Reading a nanobody interface on gamma-glutamylcyclotransferase

The surface this nanobody covers spans a helix, strands and loops, where lysines and arginines lie beside isoleucines and phenylalanines. It belongs to a gamma-glutamylcyclotransferase from Epsilonproteobacteria, and the sequence may be just one domain of that protein. All structures and binding effects here are computed, and none has been measured.

Target: MIKNSEFLFVYGTLQRGFNNPFAKFLRKSSIFIGKGYIRGKKYQIKWYPGVKRSLYKKDRVYGEIYKIFNSKALFRVLDRYEEATKYNFKNFEFIRRKSPVIKNGKIYISWVYFYQS

Starting nanobody: EVQLVESGGGLVQAGGSLRLSCAASGFTISSEAAYWYRQAPGKEREWVAAITPAGYTSYADSVKGRFTISRDNSKNTVYLQMNSLKPEDTAVYYCNVEPDSGDDGYNDYWGQGTQVTVSS

The two are predicted to dock like this:
């Protein structure tokens, strides 16, 4: 019954301190585990941030890790907000992929919305 | 306006039990994810347990199976039942929520904390 723990890493407007309906939905449906970082570079894209993956150890994007419980329901809401899909062939701005997130030396394999265009 | 008041701490022998309470005022605590953290002397504050509005719970590995987070919506209160206490559980325990204020500001609310001391 209990599946493997699933995590979501957010680095933009879904973080604590943002009061948009999607950030509020995340906070009410998930458990904040703490702050961490991914290997990536953060870019200003129009009015919001986006992250692309990087292999350089110095390239860190700090953000928040959430333990998620009903990932189907959560991602139905958040995918619309982030305009992300699992496919990267269709000019979508963001794509949701799993990535290692580091918190206090531990690795949390987390879903992350990466900028594609 | 928003307040969180922890209570229920004290001195207890190893193997004993305590129940901590976090009474909330100025908002409905059952509408928010609520958290317990603890801080031992000379250490960073660490997460202990959390409960969501839907009733999902999660625990730090160090307390799993010994601690239970719960709430009583009629009293606007979140609890932490601590069983099989160990000396390493000695810490100040804090209740934390981030209620939806909806305004300009981010509001991260903490109580003053309640001391738990577990003697060997």
């Amino acid at each position: 019954m209990i599946k493997n723990s699933e995590f979501l890493f957010v680095y933009g407007t879904l973080q604590r301190g943002f009061n948009n309906p999607f950030a509020k939905f995340l906070r009410k449906s998930s458990i904040f585990i703490g702050k961490g970082y991914i290997r990536g570079k953060k870019y200003q894209i129009k009015w919001y941030p986006g992250v692309k993956r990087s292999l350089y150890k110095k390239d860190r994007v700090y953000g928040e890790i959430y333990k998620i419980f009903n990932s189907k329901a959560l991602f139905r809401v958040l995918d619309r907000y982030e305009e992300a899909t699992k496919y990267n062939f269709k000019n979508f701005e963001f794509i949701r992929r799993k990535s290692p997130v580091i918190k206090n030396g531990k690795i949390y394999i987390s879903w992350v919305y990466f900028y594609q265009s | 306006e928003v307040q969180l008041v922890e209570s229920g701490g004290g001195l207890v022998q190893a193997g004993g039990s305590l129940r901590l309470s976090c009474a909330a005022s100025g908002f409905t605590i059952s509408s928010e994810a609520a958290y317990w953290y603890r801080q031992a002397p000379g250490k960073e504050r660490e997460w202990v347990a959390a409960i969501t509005p839907a009733g999902y719970t999660s625990y730090a590995d160090s307390v799993k199976g010994r601690f239970t987070i719960s709430r009583d919506n009629s009293k606007n209160t979140v609890y932490l039942q601590m069983n099989s206490l160990k000396p390493e559980d000695t810490a100040v325990y804090y209740c934390n929520v981030e209620p939806d204020s909806g305004d300009d500001g981010y509001n991260d609310y903490w109580g003053q904390g309640t001391q738990v001391t577990v003697s060997s």

Residues are numbered sequentially along each chain, without an antibody numbering scheme. Target residues are always marked as such, and the rest are the nanobody's. Each mutant is built on and compared with the current lead, which at first is the starting nanobody.

1. D100 in CDR3 lies against K24 of the target helix and forms a salt bridge with it. What does D100Q do? Prediction: The mutant is less likely to bind, by the model, and has no reliable placement on the target. Glutamine can form hydrogen bonds but is neutral, so the lost attraction to lysine is a likely cause.

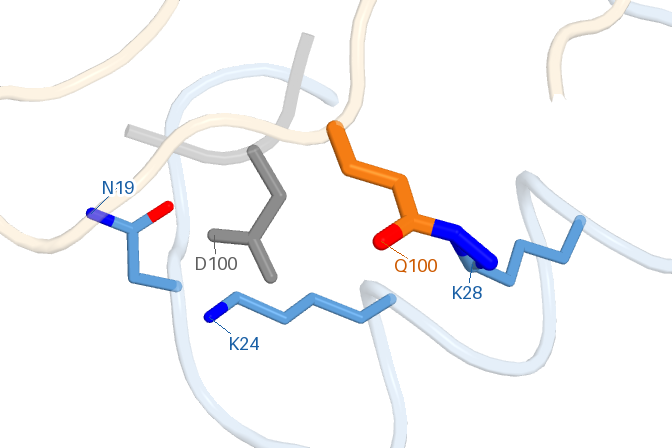
Close-up of D100Q near target N19, K24 and K28, with the old side chain in gray, the new one in orange and target residues in blue. Here and below, any dashes link polar atoms that lie close in one sampled model; the text counts only contacts that most of the models share.

2. D100F+D104N puts an aromatic ring in place of the same salt-bridging aspartate and neutralizes D104, a CDR3 residue with no lasting target contact. How does the pair fare? Prediction: Binding is reduced in the model, which cannot settle on a complex. Losing the charge at 100 would explain this mutant and the previous one, although D104N may contribute.

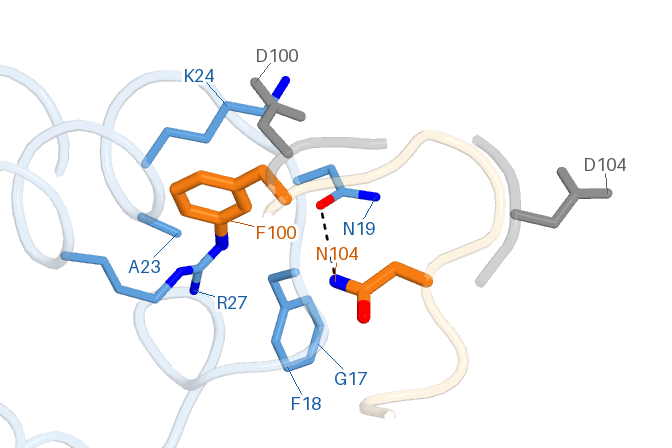
D100F+D104N, shown with target residues including N19, K24 and R27.

3. A50 in CDR2 rests against I31 on a target strand. What follows when A50W offers that isoleucine a much larger hydrophobic partner? Prediction: Predicted binding is reduced, and the nanobody's position becomes uncertain. Alanine already reaches the target here, so there is probably too little room for tryptophan.

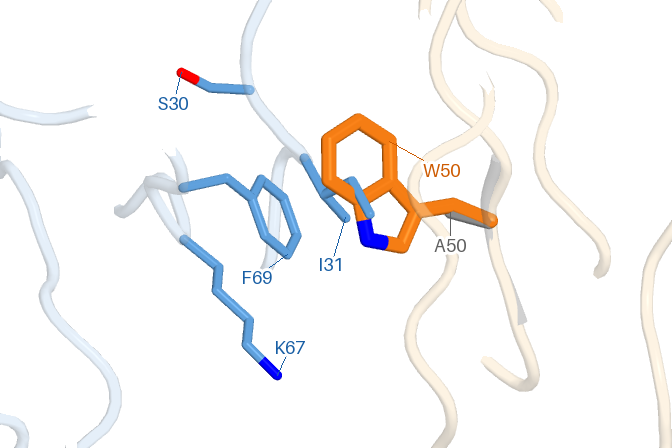
A50W laid onto the earlier design's pose, with target S30, I31, K67 and F69.

4. A33 in CDR1 grazes target R27 and S30, D104 has no steady partner, and Y106 in CDR3 lies against target R16 and G17. What comes of A33S+D104N+Y106W? Prediction: By the model, this mutant is more likely to bind, and it becomes the current lead. S33 hydrogen-bonds to the backbone of target R27, N104 brushes target N19, and W106 keeps the tyrosine's partners. The added hydroxyl and the broader ring could both help, but their effects cannot be separated.

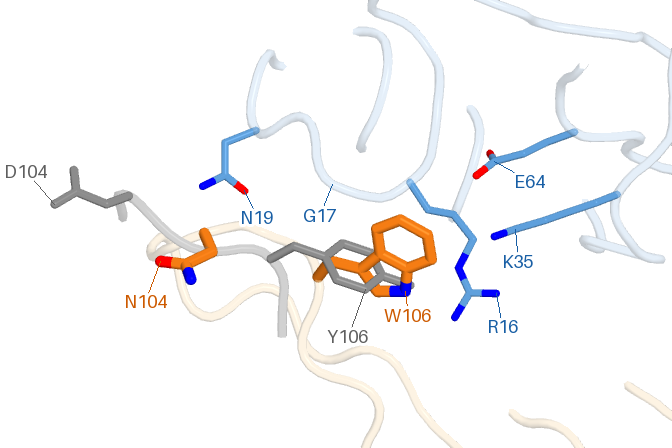
Y106W and D104N, with nearby target residues including R16, G17 and N19.

5. A54 in CDR2 makes no consistent contact with the target. What is the effect of lengthening it with A54L? Prediction: The model rates this mutant less likely to bind and finds no dependable pose. The contacts do not explain why, though leucine might disturb the loop that holds P53 and Y56 against the target.

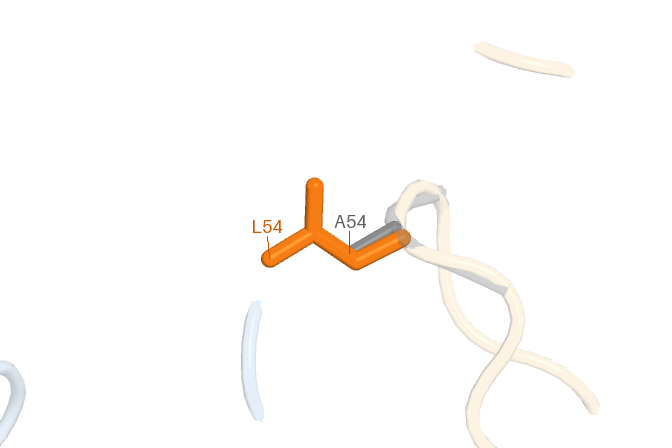
Close-up of A54L, with no target residue near enough to be drawn.

6. A54L+S58A+E98D combines that leucine with two other substitutions. S58 in CDR2 touches target I31 and K67 and hydrogen-bonds to the lysine, while E98 in CDR3 lies against target R16 in a salt bridge. How do the three behave together? Prediction: Predicted binding is reduced, with no trustworthy arrangement of the complex. A54L is unfavorable alone and could account for this, so we learn little about the other two.

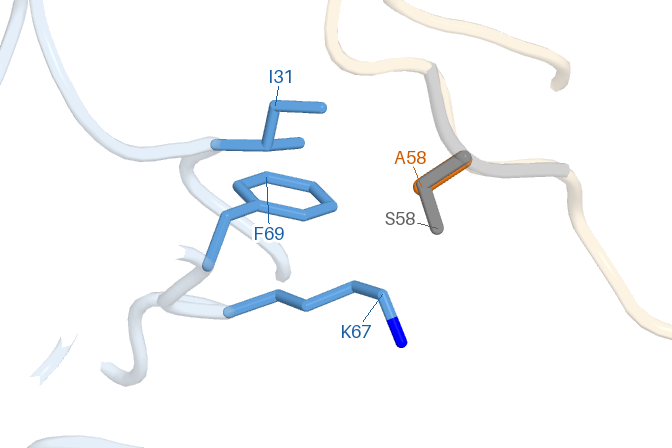
S58A beside target I31, K67 and F69.

7. In the current lead, E32 in CDR1 makes only glancing contact with target K28, its salt-bridge partner in the starting design. What does E32Y change? Prediction: The mutant is far less likely to bind, by the model, and cannot be placed with confidence. So light a contact hardly explains the drop. Charge attracts over a distance, however, so the acid may still matter beside this lysine-bearing helix, or the ring may not fit.

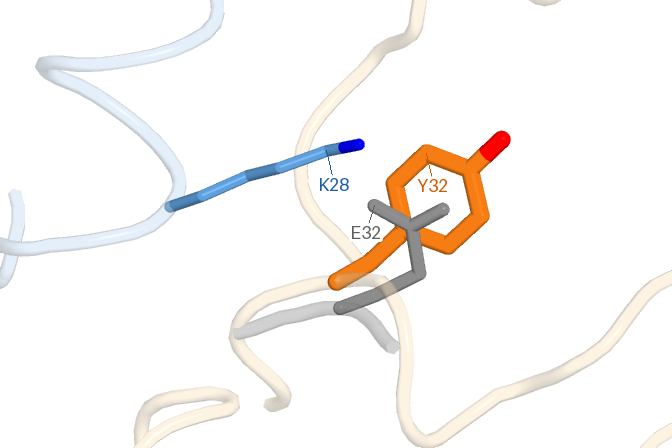
E32Y next to target K28.

8. D103 in CDR3 has a backbone hydrogen bond with N19 in a target loop. What happens when D103G removes its side chain? Prediction: Predicted binding is essentially unchanged, and the current lead stays. G103 only skims target N19, and E98 loses its close packing against target R16. Since the original bond involves backbone, this aspartate's side chain seems to contribute little.

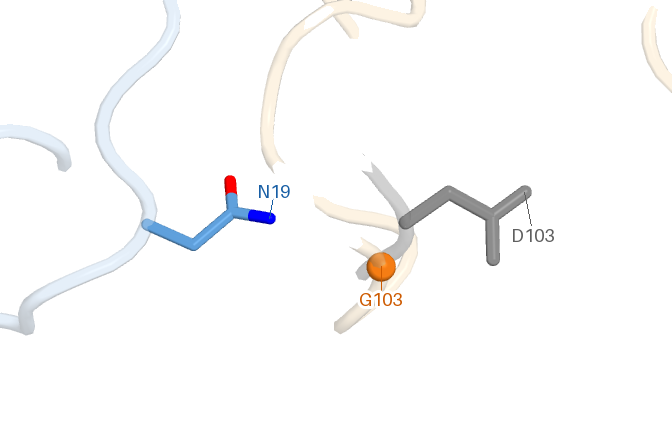
D103G alongside target N19.

9. Y56 in CDR2 leans on target F69, and E98 pairs with target R16. Y56E+E98D turns the ring into an acid and shortens the existing acid by one carbon. How does the model respond? Prediction: Modelled binding is greatly reduced, and no convincing pose emerges. Glutamate is a poor partner for a phenyl ring, and aspartate may fall short of the arginine. Either could be responsible.

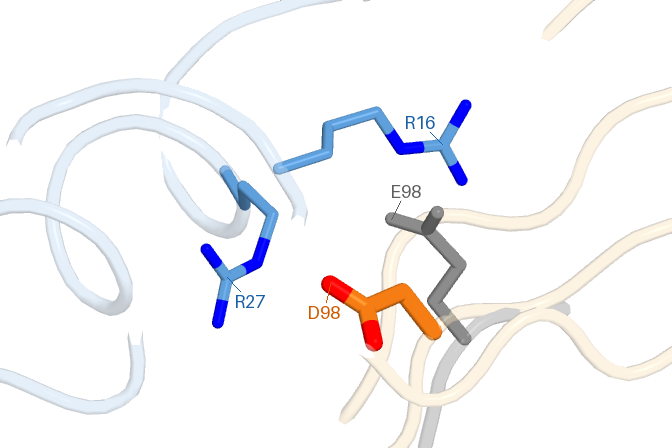
E98D with target R16 and R27.

10. S33 hydrogen-bonds to the backbone of target R27. What does S33D do this close to the positively charged helix? Prediction: It makes the nanobody much less likely to bind, by the model, and leaves its placement unresolved. Serine probably donates its hydrogen bond to a backbone carbonyl, which a charged aspartate cannot do. Alanine also fits here, suggesting a tight spot that suits small, neutral residues.

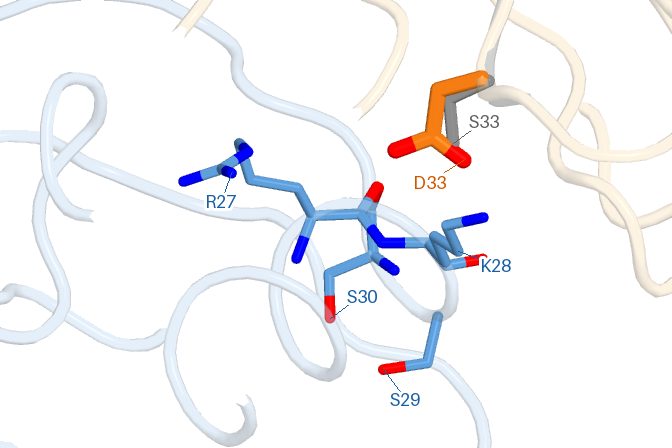
S33D laid onto the earlier design's pose, with target R27, K28, S29 and S30.

11. S58 touches target I31 and hydrogen-bonds to target K67. What does S58A do by itself? Prediction: Predicted binding is improved, and this mutant is the new current lead. A58 keeps the contact with target I31 and lets go of the lysine. Elsewhere, E98 gains a salt bridge to target R27 while losing close packing against target R16. A methyl group may suit the isoleucine better than a hydroxyl does, and an exposed hydrogen bond is often worth little. In hindsight, S58A is an unlikely cause of the decline in mutant 6.

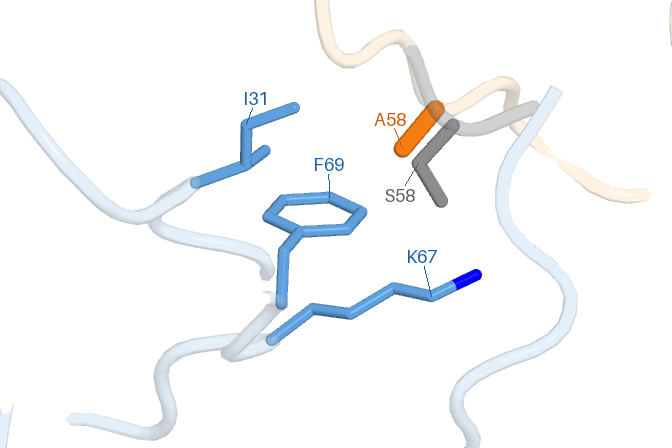
S58A with target I31, K67 and F69 around it.

12. Y56 still rests on target F69, while E98 now forms salt bridges with target R16 and R27. How does Y56E+E98D fare in this setting? Prediction: Once more, predicted binding is sharply reduced and the pose is indeterminate. Alanine at 58 does not rescue the pair, and the lost ring and the shorter acid both remain plausible causes.

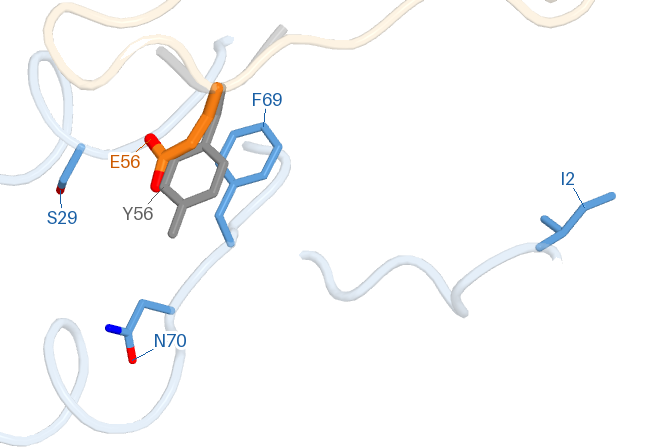
Y56E near target I2, S29, F69 and N70.

13. Y56N+G105F replaces the tyrosine on target F69 with a neutral amide and adds a ring at G105, a CDR3 residue that just reaches target N19. What is the result? Prediction: The model finds this mutant far less likely to bind. N56 still contacts target F69, F105 grazes target G17, and E98 sits closely against target R16 again. Asparagine may cover too little of the phenyl ring, or CDR3 may need glycine's flexibility. A contact that survives is not necessarily as useful as before.

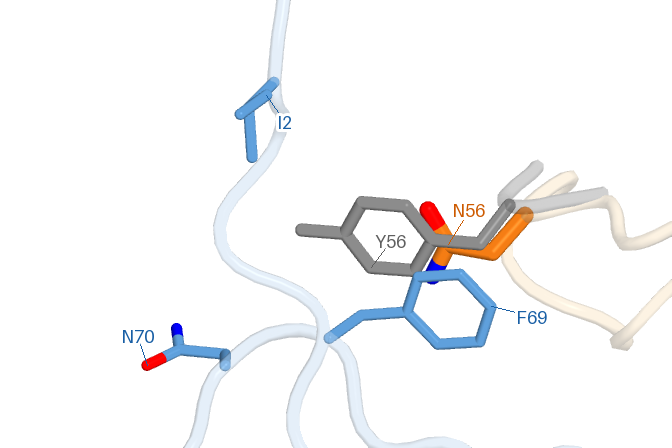
Y56N near target I2, F69 and N70.

14. E32 now forms a salt bridge with target K28, as E98 does with target R16 and R27. What follows from E32A+E98Q? Prediction: Computed binding is strongly reduced, and the nanobody has no well-defined position. Both substitutions remove negative charge facing positive side chains, a likely explanation, though the share of each is unknown.

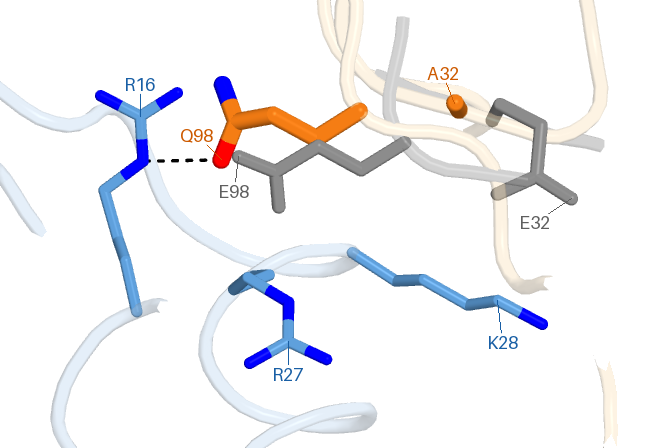
E98Q and E32A with target R16, R27 and K28.

15. A34 in CDR1 has no persistent target contact, and T57 in CDR2 lightly touches target I31 and F69. What does A34M+T57I do with its larger hydrophobic side chains? Prediction: This mutant is more likely to bind, by the model, and takes over as the current lead. M34 still has no steady partner on the target, and I57 makes the same light touches, so the contacts do not explain the gain. Either substitution might steady the nanobody's own loops.

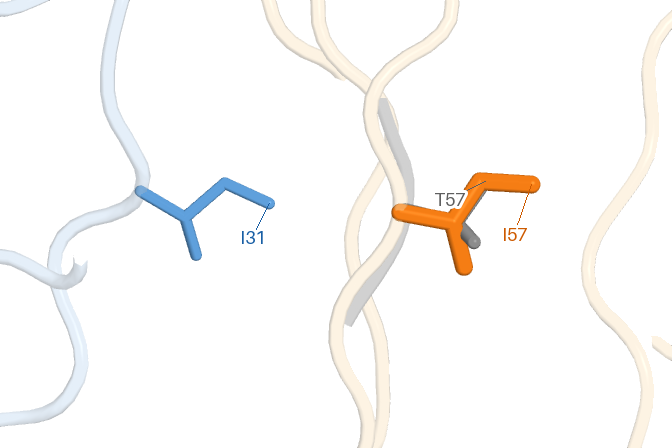
T57I beside target I31.

16. Y35 in CDR1 lies against target I31 and F32 and hydrogen-bonds to the backbone of the latter, while T52 in CDR2 contacts target I31. What about Y35F+T52P? Prediction: Predicted binding is heavily reduced, with no reliable docking arrangement. Phenylalanine lacks the hydroxyl for that hydrogen bond, and proline directly before P53 could distort CDR2. Either or both may be at work.

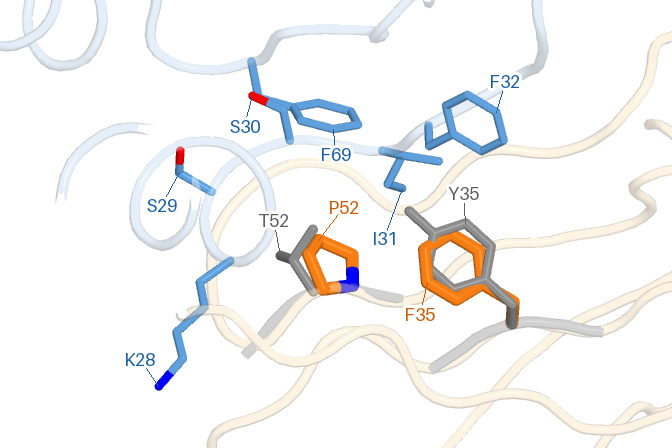
Y35F+T52P laid onto the earlier design's pose, with target residues including S30, I31 and F32.

17. Y35F+I51V+D100L removes the same hydroxyl, trims I51 in CDR2, which skims target I31, and replaces D100, now salt-bridged to target K24 and K28. How does this combination fare? Prediction: By the model it is much less likely to bind, and its pose is uncertain. Lost charge at 100 fits the earlier mutants there, and a lost hydrogen bond at 35 fits mutant 16, but no substitution is isolated here.

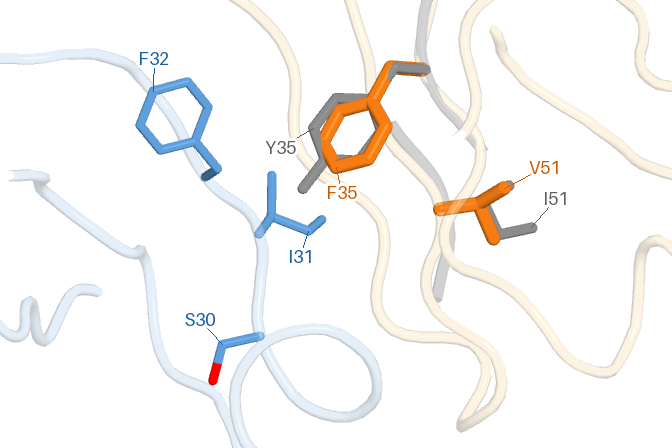
Y35F and I51V laid onto the earlier design's pose, with target S30, I31 and F32.

The best design overall is mutant 15, which carries A33S+A34M+T57I+S58A+D104N+Y106W. The model rates it far more likely to bind than the starting nanobody, although its interface is predicted with only moderate confidence.

Final nanobody: EVQLVESGGGLVQAGGSLRLSCAASGFTISSESMYWYRQAPGKEREWVAAITPAGYIAYADSVKGRFTISRDNSKNTVYLQMNSLKPEDTAVYYCNVEPDSGDNGWNDYWGQGTQVTVSS

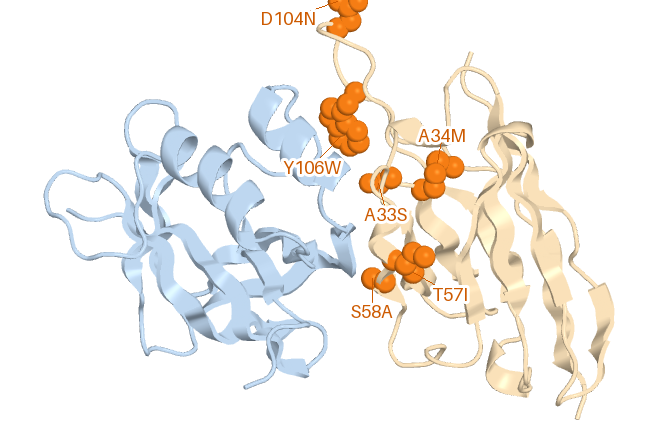
The whole final complex, with the target in pale blue, the nanobody in pale orange and side chains that differ from the start as orange spheres.

For this target, the predictions favor acids facing the helix and its neighboring loop. D100 pairs with target K24 and K28, E98 with target R16 and R27, and D108 with target R16. The case for an acid is clearest at 100, since E98 changes only in combinations and D108 is untested. Glutamate also seems worth keeping at 32, despite its intermittent contact. Nearby, W106 covers target R16 and G17.

Against the target strand, the predictions favor a close, largely hydrophobic fit. Y35, W47, A50, T52 and A58 gather around target I31, with alanine preferred at 50 and 58, while Y56 meets target F69. Hydroxyls at S33 and Y35 bond to the target backbone, though neither hydroxyl's benefit is shown in isolation. M34 and I57 help as a pair for unclear reasons. In the framework, D61 pairs with target K106, while K64 sits near the like charge of target K67, and neither is tested.

The predictions argue against neutralizing D100, putting an acid at 33, or introducing bulky side chains at 32, 50 or 54. With less certainty, they also discourage shortening or neutralizing E98, removing the ring of Y56, and dropping the hydroxyl of Y35.